# A nanobody interface, one side chain at a time

The target is the Phage-Barnase-EndoU-ColicinE5/D-RelE like nuclease 4 domain-containing protein from Holdemanella biformis.

Target sequence: MYKPNERDKEIFRQRIIKGAQLFDKYLLHKEFIIITIDFEIYKVTFKKKEFLHLTGLTVNVGENLFYDLCKSSKISKNNINNFQRHNKNTLMTKTENINKLIKFIYADASTNLILKDFIMSSAPNRPFPCAIENSKENMVLAFAKTNNLGLKAKSLRKKTNNEIYTSSHLILAIFSKEENDALANSIVYIKNTRNLLECPNINEYVSIKILNKFIELK

Starting nanobody, numbered sequentially rather than by an antibody scheme: EVQLLESGGGEVQPGGSLRLSCAASGFPISVSSTSWYRQAPGKQREWVSEISIPGITFYAESVKGRFTISRDNAKNTLYLQMSSLRAEDTAVYYCAKYSYDEERGDFPHWGQGTLVTVKP

Co-folded model of the target and the binder:
């Protein structure tokens, strides 16, 4: 059982503040439409209440309040419990990596892989419909089903050799929409414009304004 | 055809500044992620910075806080503003754009490069 000293708590505090601010600016309130080169489509979101779980920290406030305190820079070292469920190395990794979370969507998509039917060793009886593997950062982000539709980011962890999945797929494109919009109207990543228009039913996910840009690029 | 033409390199004193440009043709930079790389004499080419399609910027740790990537979509041009230059920044700088096809997989397009020399 790990007991962070005051210096470690301050390191965690600085990282979770920045992490929450990046999360709020780039991830929260959006749905991302991820299309693989095999034309599989994944609708993924990032939820406020899941932020605490992604940090791995044990704290004395609820999940939503934790996020709000981090975003506003009001989280204190006293909110970080003296006894942590994870060891020091794990928490240093997780809190550092929360600041890199946006790279799964915005930066490393060209080398990232969608892992279908992902099972992690810590939850062998609970498969995730998918995960994103980020080989450049040596990390995996697993997505769980939401109550209504789509997927939500749930587990951020170091890549290992013990992970199980049925297949892996390169990402063809990522689009985004605001949470309340019906269709994606922003482009995040495109691997190949020529193949994108061959994706069946893409007009059910992506606005005609965006699709017309690719018709004109042919 | 994809073409990338770097310019703006030269000699500079330590602590000085330079702005590199990369004129792109054959694709709109507004719908492509584009990057800067550099290669010092006798070393492997290393990643420096990237700007994503929505305009989010990323930097190697060695240049963070000193270099700024930007682009002008109307001019189809990528930029790297370099400041607080150090001798270890001496390299040929390249811009890059990745494409994909089934035969080659992911592959980069490179420019010819522009030399930056920071005098000792």
């Amino acid at each position: 059982m790990y007991k962070p000293n005051e210096r470690d708590k301050e390191i965690f505090r600085q990282r979770i503040i920045k992490g929450a601010q990046l999360f709020d600016k780039y991830l929260l309130h959006k749905e991302f439409i991820i299309i693989t080169i095999d034309f599989e489509i994944y609708k993924v979101t990032f939820k406020k209440k899941e932020f605490l779980h992604l940090t791995g920290l044990t704290v004395n406030v609820g999940e939503n309040l934790f996020y709000d305190l981090c975003k506003s820079s009001k989280i204190s070292k006293n909110n970080i419990n003296n006894f942590q469920r994870h060891n020091k190395n794990t928490l240093m990794t997780k809190t550092e990596n929360i600041n890199k979370l946006i790279k799964f969507i915005y930066a490393d998509a060209s080398t990232n892989l969608i892992l279908k039917d992902f099972i992690m060793s810590s939850a062998p009886n609970r498969p995730f419909p998918c995960a994103i593997e980020n080989s450049k950062e040596n990390m995996v982000l697993a997505f769980a089903k939401t109550n209504n539709l789509g997927l939500k980011a749930k587990s951020l962890r170091k890549k290992t050799n013990n992970e199980i999945y049925t297949s892996s797929h390169l990402i063809l494109a990522i689009f985004s929409k605001e949470e309340n919009d019906a269709l994606a109207n922003s482009i995040v990543y495109i691997k190949n414009t020529r193949n994108l228009l061959e994706c069946p039913n893409i007009n059910e996910y992506v606005s005609i304004k965006i699709l017309n840009k690719f018709i004109e690029l042919k | 055809e994809v073409q990338l033409l770097e310019s703006g390199g030269g000699e500079v004193q330590p602590g000085g500044s330079l702005r590199l440009s990369c004129a792109a043709s054959g694709f709109p930079i507004s719908v492509s992620s584009t990057s800067w790389y550099r290669q010092a004499p006798g070393k492997q080419r290393e990643w420096v910075s990237e700007i994503s399609i929505p305009g989010i910027t990323f930097y190697a740790e060695s240049v963070k806080g000193r270099f700024t990537i930007s682009r002008d979509n109307a001019k189809n041009t990528l930029y790297l503003q370099m400041s607080s230059l150090r001798a270890e920044d001496t390299a040929v700088y390249y811009c890059a754009k990745y494409s994909y096809d089934e035969e080659r997989g992911d592959f980069p397009h490179w420019g010819q490069g522009t030399l930056v020399t920071v005098k000792p």

All structures and binding outcomes here are computer predictions, not laboratory measurements.

## The CDR2 and CDR1 loops

The first variant changes P to F at position 54, in the binder's CDR2, and is predicted to diminish binding sharply. The proline rests against the target's Y106 and V188, while phenylalanine yields no reliable model of the complex. The larger ring probably lacks room, and the starting design stays.

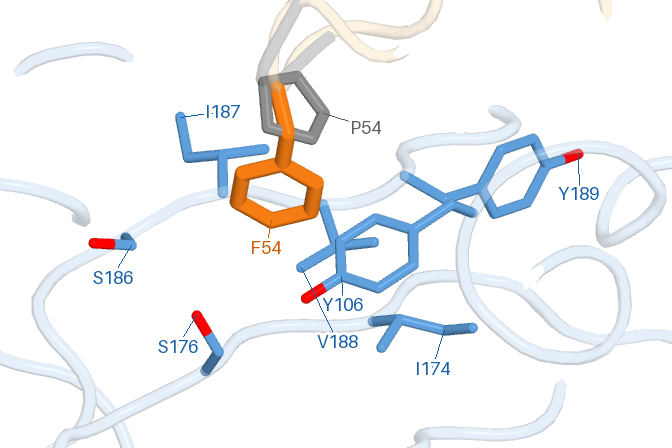
P to F at position 54, overlaid on the earlier pose, with the old side chain gray, the new one orange and target residues, including Y106 and V188, blue. Throughout, dashed lines are the polar contacts of just the one model drawn; only those that persist from model to model count as bonds in the text.

In CDR1, P to W at position 28 is predicted to boost binding. Both residues touch the target's L217, but tryptophan's broad ring may cover more of that hydrophobic side chain. This becomes the best design so far, and W28 is carried forward.

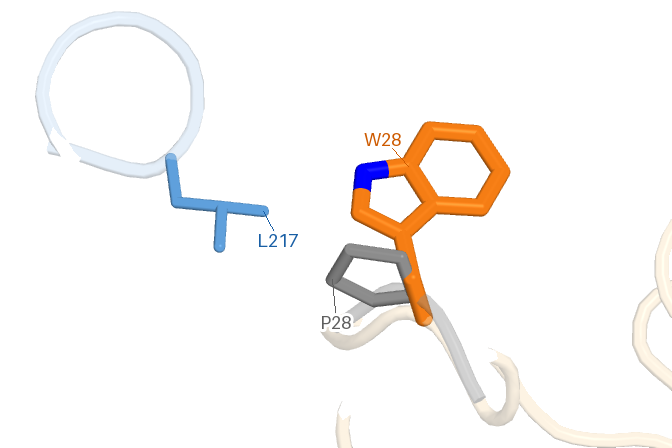
P to W at position 28, beside target L217.

Nearby, S to G at position 32 diminishes predicted binding and is dropped. Neither residue keeps a stable contact with the target, and the binder's Y100 actually gains one with target I37, so the contacts do not explain the decline. Glycine may make CDR1 too flexible.

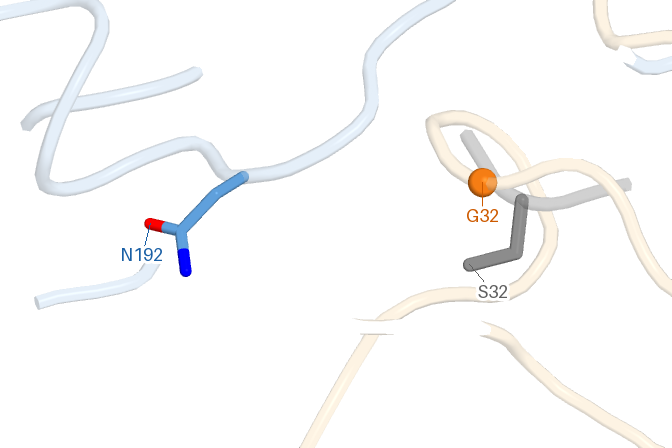
S to G at position 32, with target N192.

## CDR3 and the CDR2 contact patch

Changing S to Q at position 99, in CDR3, is predicted to diminish binding greatly. Neither side chain consistently reaches the target, yet the binder's E50 loses its packing against target D108 and its hydrogen bond to that residue's backbone. The effect seems indirect, perhaps through altered loop shape, and serine stays.

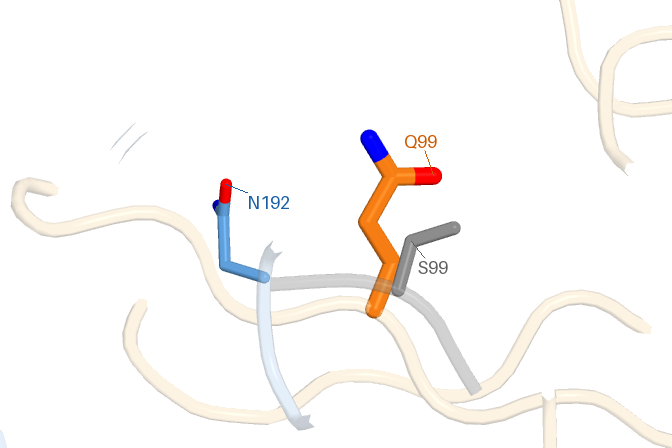
S to Q at position 99, with target N192.

Back in CDR2, I to W at position 56 is predicted to diminish binding severely. Isoleucine lies against two target tyrosines, Y26 and Y106, whereas the tryptophan variant cannot be placed with confidence. Aromatic neighbors do not guarantee space for another ring, and this one is probably too large.

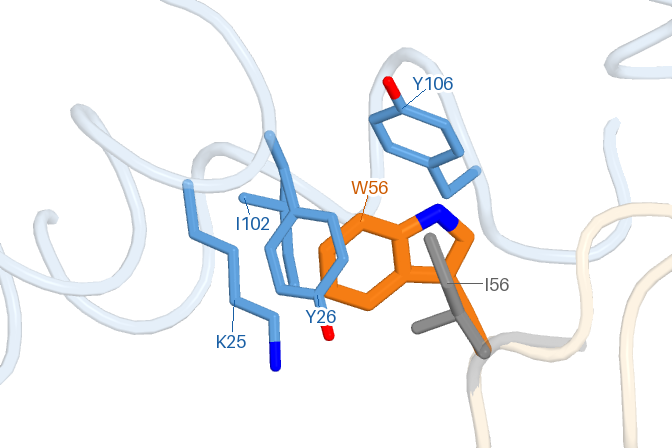
I to W at position 56, overlaid on the earlier pose near target Y26, I102 and Y106.

The mutation D to P at position 106, in CDR3, is predicted to boost binding. It trades a salt bridge with the target's K191 for packing against its S110, T111 and L170. The binder's Y98 also gains contact with target S110 and T111, its Y100 reaches target L170, and its E50 loses a close like-charge approach to target D108.

Proline restricts the backbone, so it may hold CDR3 in a shape that brings several side chains onto the surface together. The best design so far now carries W28 and P106.

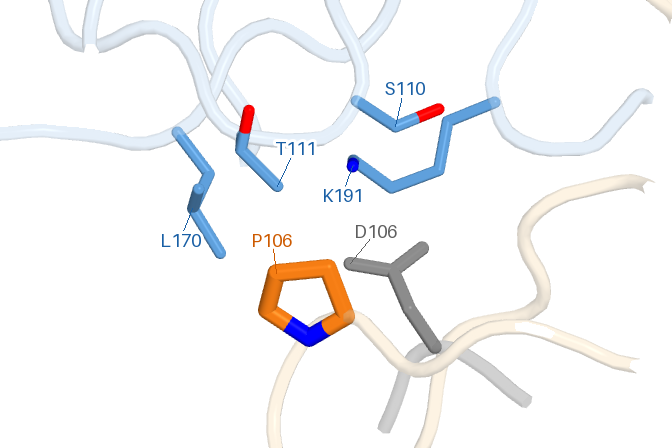
D to P at binder position 106, with target S110, T111, L170 and K191.

## Around the target's strand and D108 loop

With P to A at position 54, predicted binding diminishes relative to the best design so far. Alanine keeps the contact with target Y106 but loses V188. Together with the phenylalanine result, this suggests a snug site that alanine underfills.

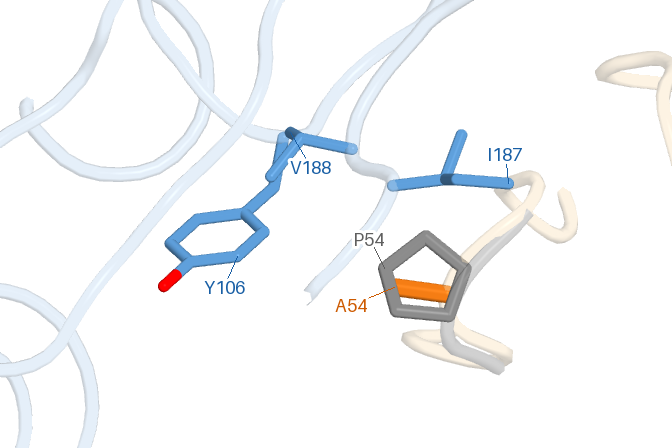
P to A at position 54, with target Y106, I187 and V188.

Next door, I to R at position 53 is predicted to diminish binding drastically. Isoleucine lies along a hydrophobic target strand, touching I187, V188, Y189 and I190. Arginine gives no dependable bound structure, plausibly because this surface offers little compensation for burying a charge.

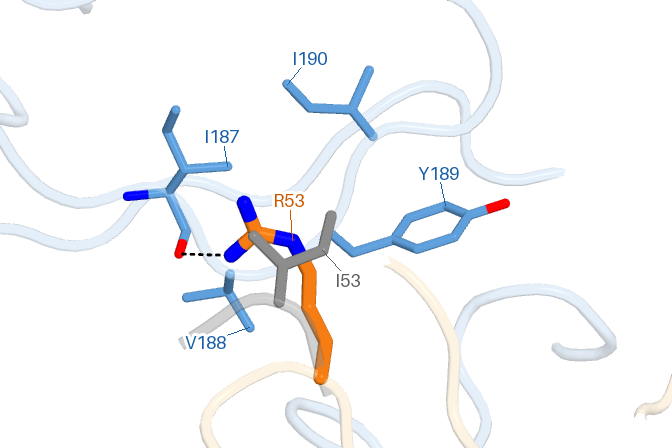
I to R at position 53, along target residues I187 to I190.

In CDR3, Y to N at position 98 greatly diminishes predicted binding. Asparagine touches and hydrogen-bonds to target D108, but gives up tyrosine's contacts with S110 and T111. The binder's P106 also loses target S110 and L170, and its E50 loses target A107. The new hydrogen bond apparently cannot repay the lost packing.

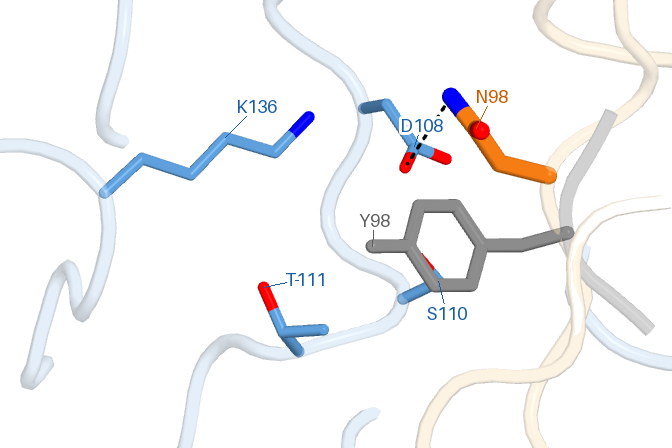
Y to N at position 98, with target D108, S110, T111 and K136.

The variant with P to W at position 54 is predicted to diminish binding steeply. Proline's fit against target Y106 and V188 gives way to an uncertain complex. As with phenylalanine, crowding is the likely cause.

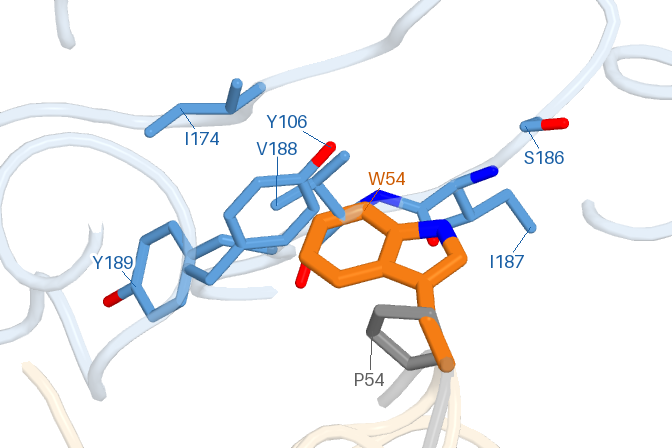
P to W at position 54, overlaid on the earlier pose near target Y106 and V188.

Changing I to M at position 53 is predicted to diminish binding greatly. Methionine still touches the target's V188, Y189 and I190, but misses I187. The binder's W28 loses target L217 and its P54 loses target Y106, although its S52 gains a hydrogen bond to the Y106 backbone. The negative charges of binder E50 and target D108 also draw close. Hydrophobicity alone seems insufficient here, and isoleucine's branched shape may help seat the surrounding loops.

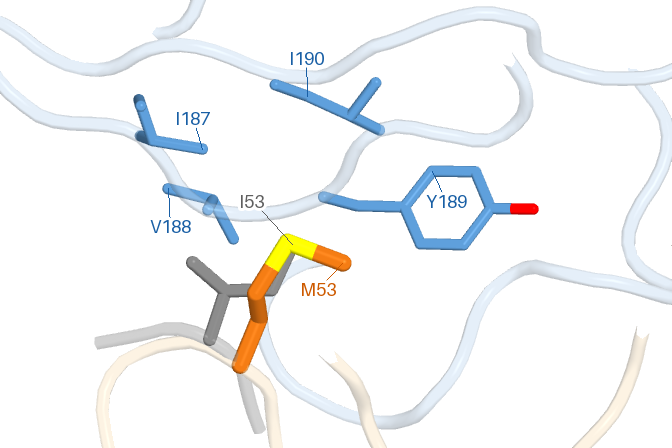
I to M at position 53, along target residues I187 to I190.

Predicted binding diminishes with Y to H at position 98. Like asparagine, histidine contacts the target's D108 in place of S110 and T111. The penalty is smaller than for asparagine, perhaps because a ring partly substitutes for tyrosine and the binder's P106 keeps its contacts. Y98 stays.

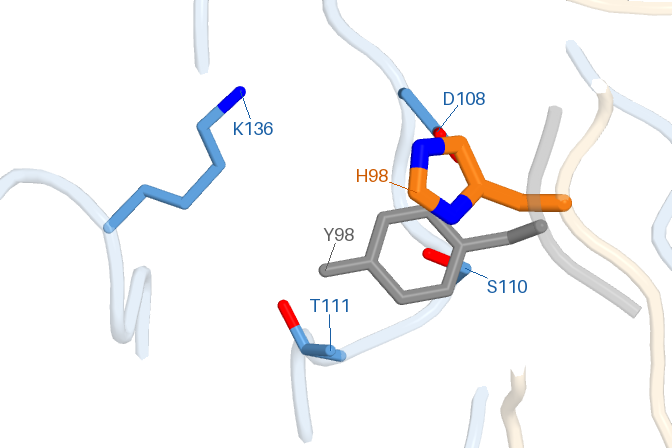
Y to H at position 98, with target D108, S110, T111 and K136.

The mutation P to M at position 54 is predicted to diminish binding sharply. Where proline meets target Y106 and V188, methionine produces no trustworthy bound arrangement. Even a flexible side chain may be too long here, or the loop may depend on proline's rigidity.

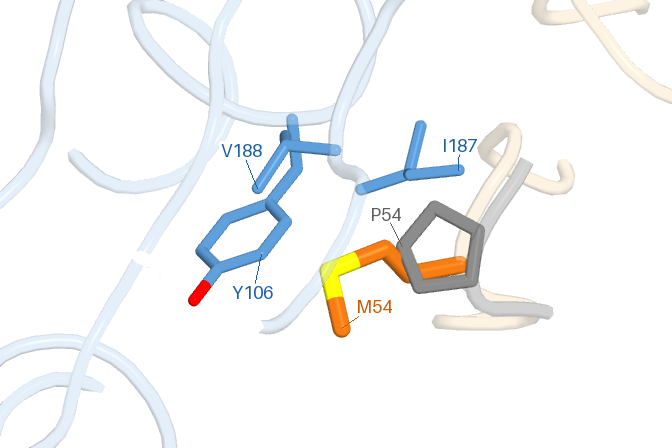
P to M at position 54, with target Y106, I187 and V188.

## Polar side chains near the target's D108

In CDR1, S to R at position 33 severely diminishes predicted binding. Serine sits against the target's D108, and with arginine the binder has no convincing placement. Although arginine could in principle pair with aspartate, a site that suits serine may have no room for it.

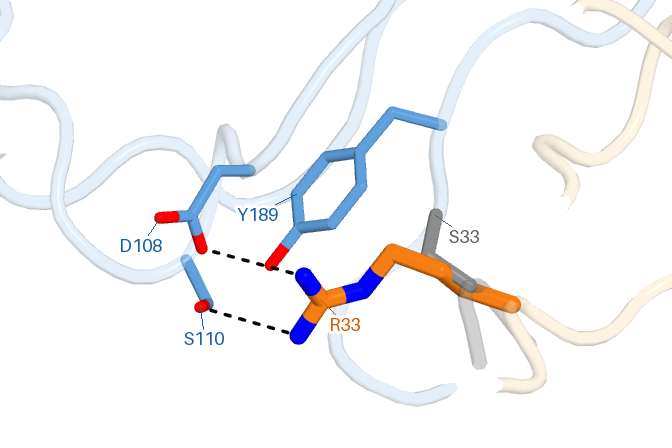
S to R at position 33, with target D108, S110 and Y189.

Changing E to A at position 50, in CDR2, is predicted to diminish binding greatly. Glutamate touches the target's A107 and D108 and hydrogen-bonds to the D108 backbone, while the alanine variant gives no reliable complex. Alanine's side chain cannot form hydrogen bonds, which suggests that glutamate serves as an anchor despite its acidic neighbor.

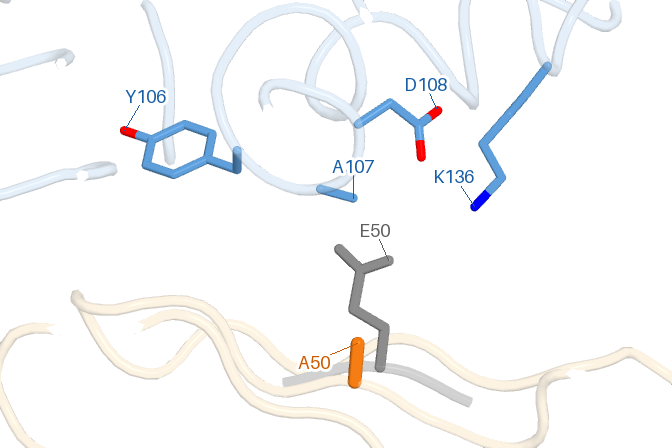
E to A at position 50, with target Y106, A107, D108 and K136.

## The hydrophobic surface from target Y106 to L217

The mutation P to F at position 54, now in the design carrying W28 and P106, is again predicted to diminish binding sharply. No credible bound model replaces proline's contacts with target Y106 and V188. The gains elsewhere apparently do not relax this site's limits.

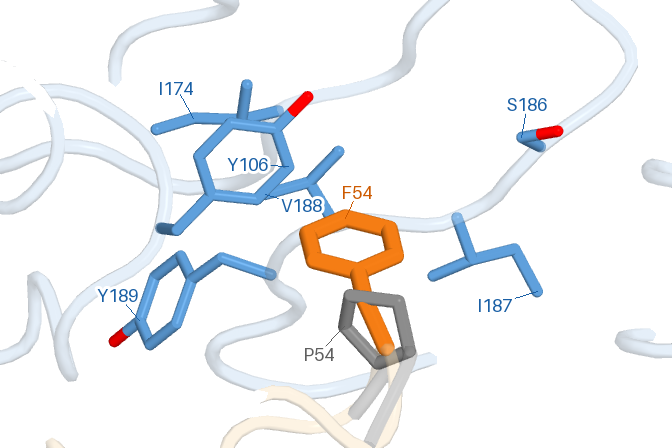
P to F at position 54, overlaid on the earlier pose near target Y106, I174 and V188.

With I to E at position 53, predicted binding diminishes drastically. Isoleucine's packing along target I187 to I190 gives way to an uncertain placement. Charges of both signs fare badly here, consistent with a strand that favors a nonpolar partner.

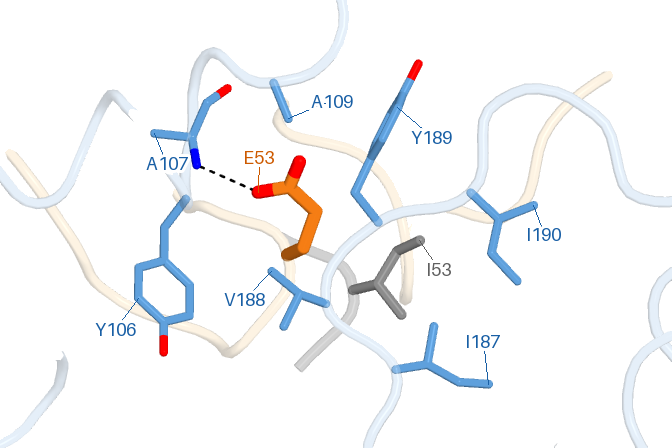
I to E at position 53, with target Y106, A107 and I187 to I190.

In CDR1, V to L at position 31 is predicted to boost binding, and the mutation is kept. Both side chains touch the target's L217, and leucine's extra reach may improve the fit. The only new interaction is a like-charge approach between binder E50 and target D108, so the contacts alone do not explain the gain.

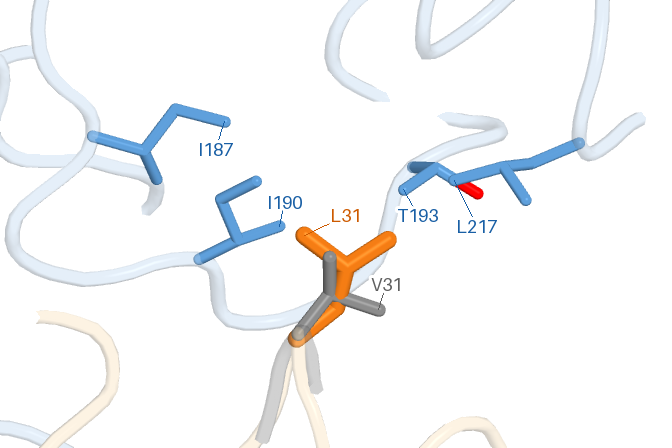
V to L at position 31, with target I187, I190, T193 and L217.

## The interface as a whole

The best design overall combines P to W at position 28, V to L at position 31 and D to P at position 106. Together they are predicted to boost binding greatly over the start, and the interface is modelled with confidence.

Final sequence: EVQLLESGGGEVQPGGSLRLSCAASGFWISLSSTSWYRQAPGKQREWVSEISIPGITFYAESVKGRFTISRDNAKNTLYLQMSSLRAEDTAVYYCAKYSYDEERGPFPHWGQGTLVTVKP

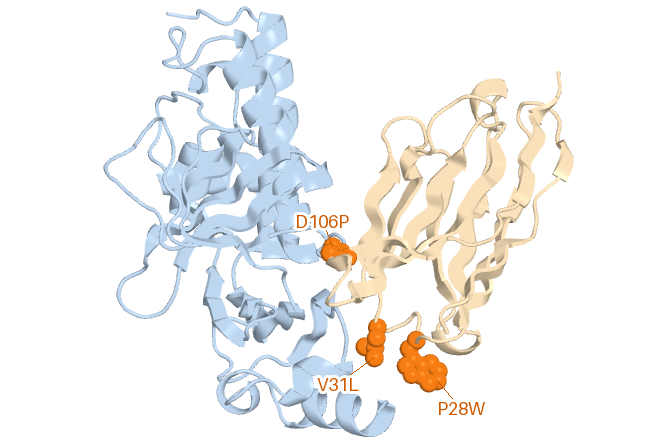
The final complex, with the target pale blue, the binder pale orange and side chains that differ from the start as orange spheres.

The predictions favor a closely fitted hydrophobic CDR2: branched I53 along the target's I187 to I190 strand, compact P54 against its Y106 and V188, and I56 against its Y26 and Y106. The binder's F58 extends this patch toward target I102 and K103, and framework W47 touches target K136, though no variant tests either.

Around that core, they favor larger hydrophobic residues in CDR1, W28 and L31, facing the target's L217. In CDR3 they favor aromatic Y98 and rigid P106 against target S110 and T111, with the binder's P106 and Y100 covering target L170. Near target D108, the preferred binder residues are a small S33 and an E50 that hydrogen-bonds to the backbone and, in the final model, forms a salt bridge with target K136.

The predictions argue against charge or methionine at binder position 53, larger or smaller replacements for P54, tryptophan at 56, arginine at 33, and shorter side chains at 50 and 98. They also favor keeping the serines at 32 and 99, which seem to matter even without lasting contact with the target.